Editing a minibinder against an Actinomycetes acyl dehydratase

The target is an acyl dehydratase from Actinomycetes: MTTTSAAGYDLSQLCLAAGTRLGVSDWLSVEQARIDCFADATGDHQWIHVDAEQAASGPFGTTIAHGYLTLSLVPALVWQVYRTEGLSMEINYGLDRVRFPAPVGVGSRIRAVVDLLSVDPSGEGFQVRTRITVEIEGGDKPACVAETLAYVVPSTVPTTESRDS

The starting binder is: MRIEDLVKDPRLRERAEELARRQPEAFRQIMSGRYKGEPINPSAIRYFKYLVRRGDIDEAARFLDLLMQ

Backbone model:
Amino acid sequence: MTTTSAAGYDLSQLCLAAGTRLGVSDWLSVEQARIDCFADATGDHQWIHVDAEQAASGPFGTTIAHGYLTLSLVPALVWQVYRTEGLSMEINYGLDRVRFPAPVGVGSRIRAVVDLLSVDPSGEGFQVRTRITVEIEGGDKPACVAETLAYVVPSTVPTTESRDS
Amino acid sequence: MRIEDLVKDPRLRERAEELARRQPEAFRQIMSGRYKGEPINPSAIRYFKYLVRRGDIDEAARFLDLLMQ
């Protein structure tokens, strides 16, 4: 059992932690019901994801999660690891690089390893760059490696963050 | 802005001198760009400069305390 408690960082603490590992999420089971729900939400009903009979004879031996489902789970997993406190705004600004080295077979457990790469001033706020490695329980290769970008704006109240004038 | 620019601007220099009095060892290390001989991570240096430029001297001093932990 890995830790499930999110660590709170004010912006000072986050800046000091740049270049370090912030933590690891708990395991999450990826079951067929979730895969089917994602297929319905996105319209991606390719047989490798949703047809257990055909997938059993396919290249993976079982249905697999969409790569984008794995990526889409990253925010929820990262939320278990850390939060930045004292913000008036936090926006998912984007991604630089995303790769999916290994498939996630149905019933697999995944977790996120969160590495804080940098925190840099940008306009009225800061860009927070992380590398998220989504591990598969018992696997040698990650399900996903993603470099994420958040844009954060500190609150104007000086008791938690630097004032922005 | 580079860390050494703090001592060239008269307004920023006054703030830097206050920090040097309050936190002499931590201030010396961040101004050198090194902590115990190793480069301080760039995000920490940029945030310190941000705090001094804003005039948030109490928070800058707290940040220097955190650096020494």

Every structure and every effect on binding here is a computed prediction, not a measurement.

Introducing A16L/R46K/L67A into the starting binder is predicted to raise binding greatly. On binder helix 3, K46 does what the arginine did, forming a salt bridge with target D120 and resting against P121. On helix 4, L67 sat against target L16, which the smaller A67 only grazes. The binder's own position 16, in helix 1, has no lasting target contact before or after. Elsewhere, binder S43 gains contact with target C15, while Y47 and E59 lose their hydrogen bonds to target S12, and R62 its salt bridge to target D10. These contacts don't explain the gain, and no single edit can be credited. All three carry forward as the baseline.

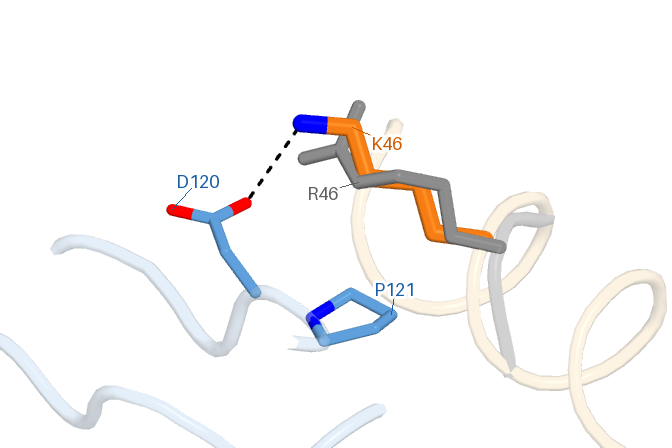
R46K beside target D120 and P121, with the old side chain gray, the new one orange and target residues blue. Each close-up shows one of several predicted models, with close polar atoms joined by dashes; the text counts only contacts that most of the models share.

With Y47W/F63H/L66I, predicted binding goes down sharply. In the baseline, binder Y47 on helix 3 nestles among target L11, S12, C15 and F126. From helix 4, F63 covers target S12 and L16, and L66 also meets that leucine. The edited binder cannot be placed reliably, so there are no new contacts to read. A bulkier ring at 47 and a more polar one at 63 may both suit this largely hydrophobic patch poorly.

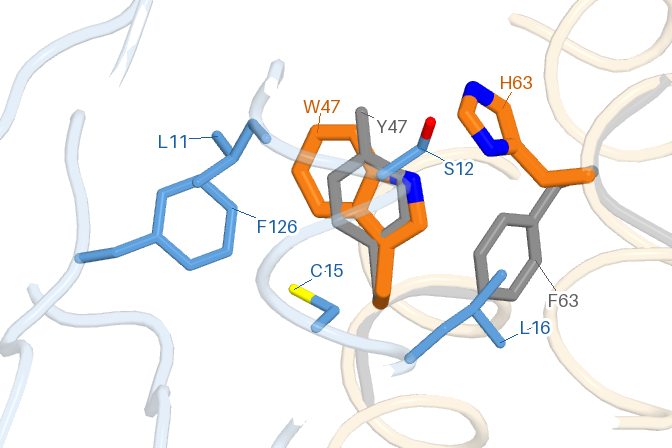
Y47W and F63H laid onto the baseline pose, with target L11, S12, C15, L16 and F126.

Next is R15L/K46R/D65E: a large predicted regression from the baseline. Binder R15 in helix 1 and D65 in helix 4 hold no steady contact with the target, and K46R restores an arginine that paired with target D120 at the start. Even so, this design has no dependable bound position. The old contacts don't account for that, and the baseline stands.

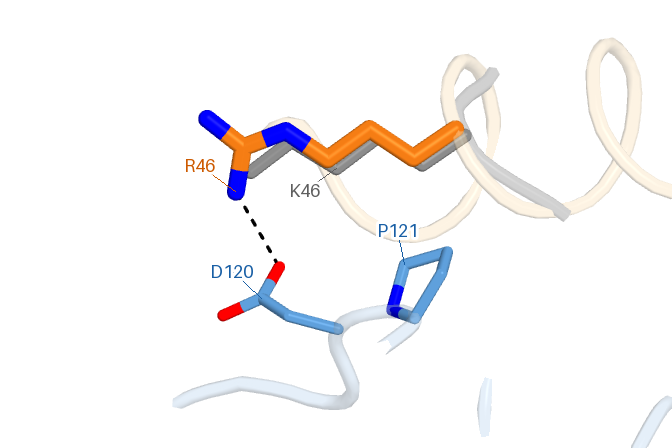
K46R beside target D120 and P121.

R62F/F63L is expected to make a much looser binder than the baseline. On helix 4, R62 has no stable target partner at this stage, but F63 lies over target S12 and L16. No convincing complex emerges after the edits. Leucine may fail to fill the ring's space, or replacing a charge with a greasy ring next door may be the trouble.

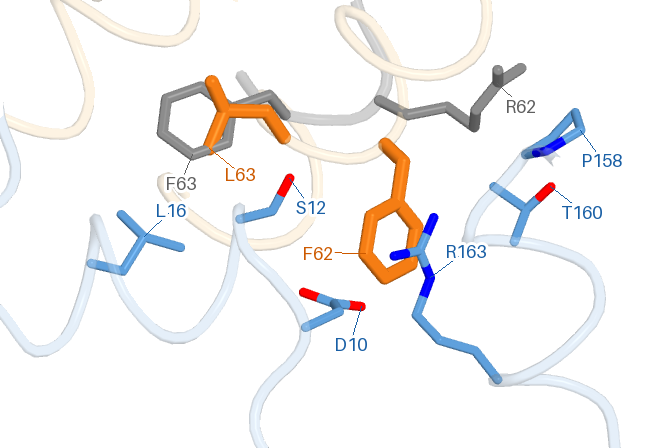
F63L and R62F, with target residues including D10, S12 and L16.

Introducing S43Y/R54V is predicted to lower binding severely. Both positions are on helix 3, where R54 makes no regular target contact. Binder S43 fits against target C15 and V119 and hydrogen bonds to the V119 backbone. A tyrosine would carry its hydroxyl much farther out and probably crowd that spot, though the design's placement is too uncertain to confirm it.

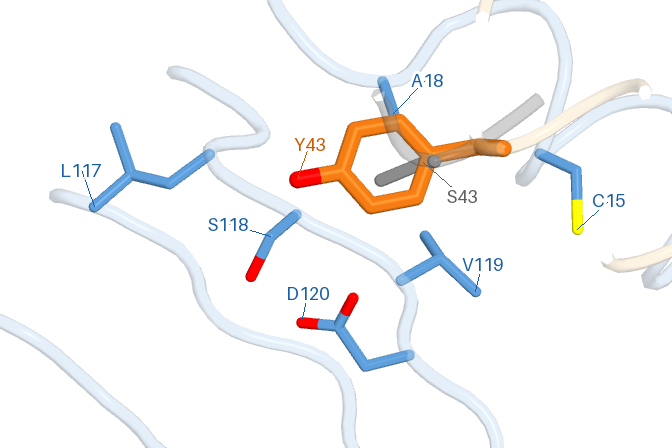
S43Y, with target residues including C15, A18 and V119.

What happens with Y47L/E59I/F63W is that modelled binding drops steeply. Binder E59 on helix 4 has no firm contact in the baseline, whereas Y47 and F63 together cover the target helix at L11, S12, C15 and L16. The design finds no trustworthy docking. Shrinking one aromatic residue while enlarging the other plausibly spoils the fit, even though all the replacements are hydrophobic.

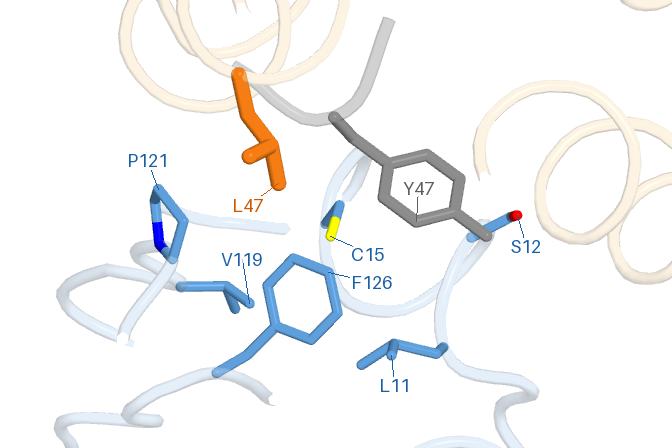
Y47L, with target residues including L11, S12, C15 and F126.

Next is S43A/Y50N: a large computed regression from the baseline. The binder shifts on the target. A43 has no hydroxyl for the target V119 backbone and only brushes C15. Farther along helix 3, N50 keeps the tyrosine's contact with target F126 and adds P121. Binder Y47 gains hydrogen bonding to target S12, but N41 loses its bond to the target L16 backbone, K46 loses its salt bridge, and E59 comes near the like-charged target D10. The serine, the tyrosine or both may help keep the binder in register.

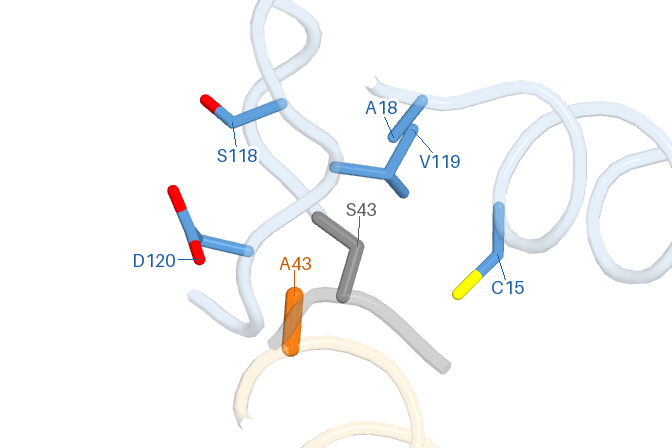
S43A, with target residues including C15, V119 and D120.

A44K/Y47L is predicted to make a far looser binder. A44 on helix 3 just skims target C15 and L16, so lysine puts a long, charged side chain beside a nonpolar surface. Y47L again removes the ring spanning target L11, S12, C15 and F126. Either could be why no reliable complex forms.

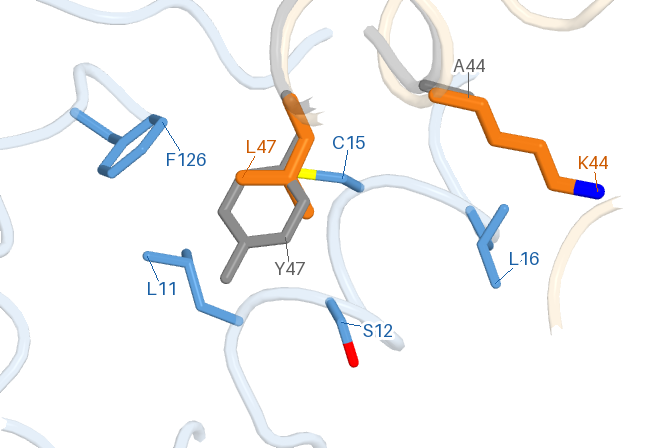
Y47L and A44K laid onto the baseline pose, with target L11, S12, C15, L16 and F126.

Introducing Y50K/R62Y/L66E is expected to lower binding drastically. Binder Y50 and L66 lean on target F126 and L16 respectively, while R62 has no settled partner. The new design's position is unresolved. Two hydrophobic contact residues have become charged, and the cost of burying those charges is a reasonable suspect.

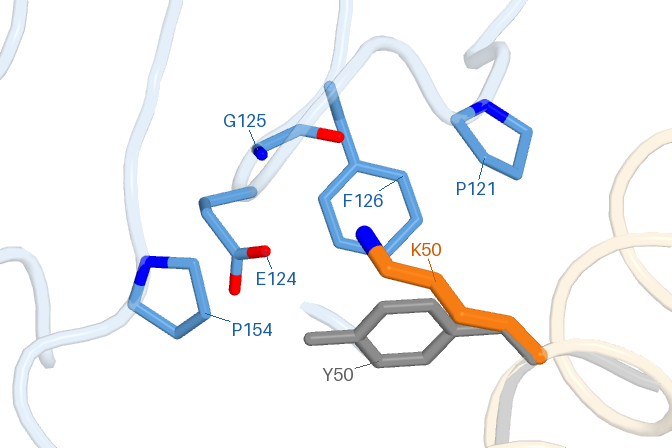
Y50K laid onto the baseline pose, with target residues including P121, F126 and P154.

With D56N/D65E, predicted binding stays about where it is. Neither binder position, 56 in a loop or 65 in helix 4, engages the target steadily before or after, and both edits are conservative. Neither is kept. Since D65E is tolerated here, it looks a less likely cause of the loss with R15L/K46R/D65E.

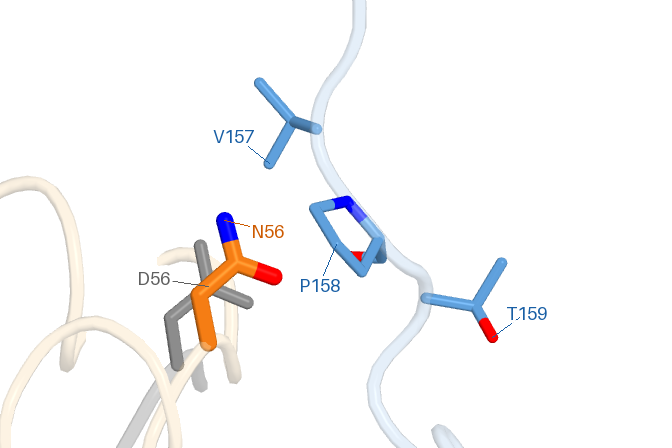
D56N, with target V157, P158 and T159.

Next is A60I: a predicted improvement on the baseline. Neither alanine nor isoleucine at this helix 4 position has a persistent target contact. Elsewhere, binder N41 gains contact with target A18, and E59 recovers its hydrogen bond to target S12, although it also approaches the negative D10. Binder S43 loses contact with target C15. The effect appears indirect, perhaps because the larger side chain adjusts the binder's own packing. A60I joins the baseline.

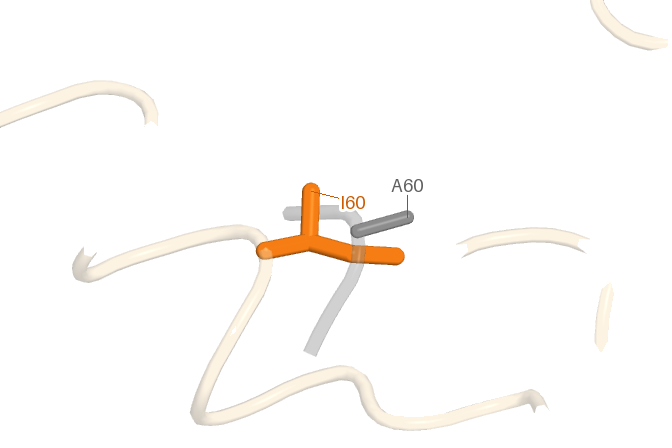
A60I, with no target residue near enough to draw.

Y47K is expected to make a much looser binder than this new baseline. Lysine still reaches target S12, C15 and F126 but loses L11. Binder E59 is no longer close to target D10, which evidently doesn't compensate. This single edit shows that position 47 matters in its own right, probably because a flexible, charged chain is a poor substitute for a broad ring among nonpolar neighbours.

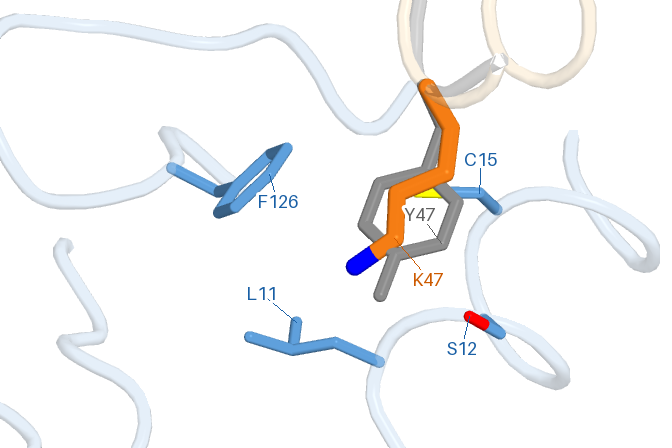
Y47K, with target L11, S12, C15 and F126.

Introducing N41L/F63R/A67G is predicted to lower binding heavily. In the baseline, binder loop residue N41 hydrogen bonds to the backbone of target C15 and L16 and touches A18, while F63 and, by now, A67 both rest on target L16. Leucine's side chain cannot make those hydrogen bonds, arginine brings charge to a hydrophobic contact, and glycine removes a methyl group. Any of these could contribute, and there is no credible bound model to tell them apart.

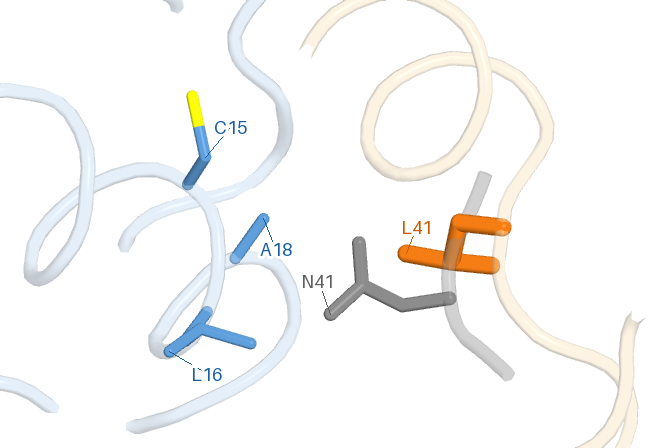
N41L laid onto the baseline pose, with target C15, L16 and A18.

What happens with Y47M is that computed binding goes down, though less than with lysine. Methionine touches the same target residues as tyrosine: L11, S12, C15 and F126. Binder S43 regains target C15, while N41 loses target A18. Being nonpolar seems to do only part of the job at 47, with the tyrosine's flat, rigid shape perhaps supplying the rest. Y47 stays.

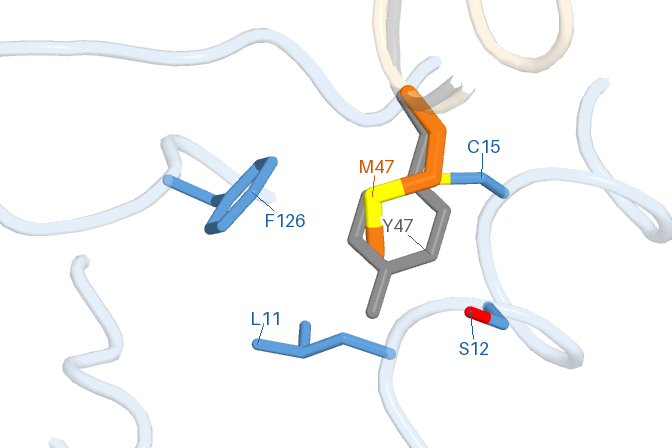
Y47M, with target L11, S12, C15 and F126.

Next is Q23M/Y35A: a predicted improvement on the baseline. Both are binder loop positions with no sustained target contact in either form. At the interface, binder A44 settles against target L16 as L66 leaves it, and E59 is no longer close to the like charge of target D10. A small adjustment in how the binder sits might explain the gain, but the two edits can't be separated. Both carry forward.

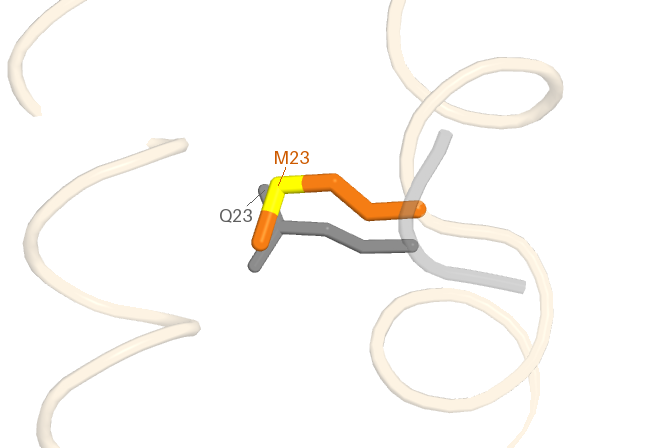
Q23M, with no target residue near enough to draw.

P39A/D65E is expected to make the binder neither noticeably tighter nor looser. Binder positions 39, in a loop, and 65, in helix 4, lack steady target contacts with either side chain, which fits the neutral result. These edits are not kept.

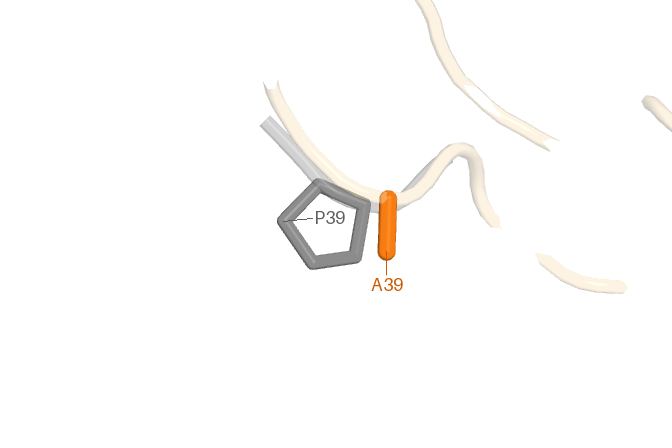
P39A, with no target residue near enough to draw.

The best design overall carries A16L/Q23M/Y35A/R46K/A60I/L67A. Its interface is modelled with confidence, and it is predicted to bind far better than the start.

Its sequence is: MRIEDLVKDPRLRERLEELARRMPEAFRQIMSGRAKGEPINPSAIKYFKYLVRRGDIDEIARFLDLAMQ

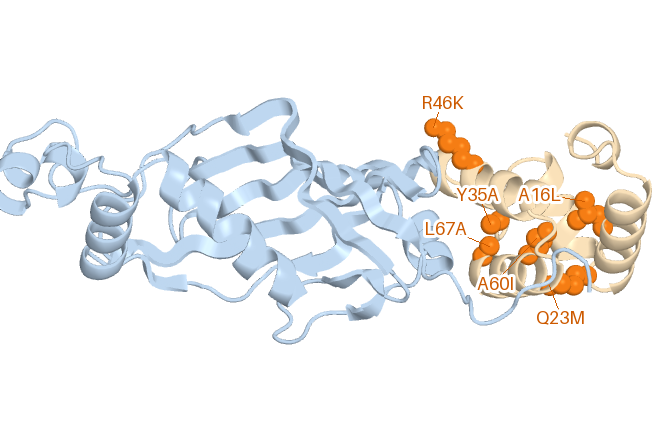
The final complex, with the target pale blue, the binder pale orange and side chains that differ from the start as orange spheres.

For this target, the predictions favor aromatic side chains over the patch formed by target L11, S12, C15, L16 and F126. Binder Y47 has the clearest support, since methionine alone does worse and lysine far worse. Y50 against target F126 and F63 against target S12 and L16 also look worth keeping, though they were only changed alongside other residues. Alanines at binder positions 44 and 67 are enough to touch target L16.

Around that patch, the favored design uses short polar side chains to reach the target's backbone: binder N41 bonds to target C15, L16 and A18, and binder S43 to target V119. Positive side chains meet the target's aspartates, K46 pairing with D120 and, in the final model, R62 again with D10. Binder E59 hydrogen bonds to target S12.

The predictions disfavor designs that put charge on the hydrophobic contacts, resize the aromatic residues, or replace N41 or S43, though most of that evidence comes from combined edits. Every predicted gain leaves those aromatic and short polar residues intact and includes an edit away from the interface, so such positions are worth exploring once the contacts are in place.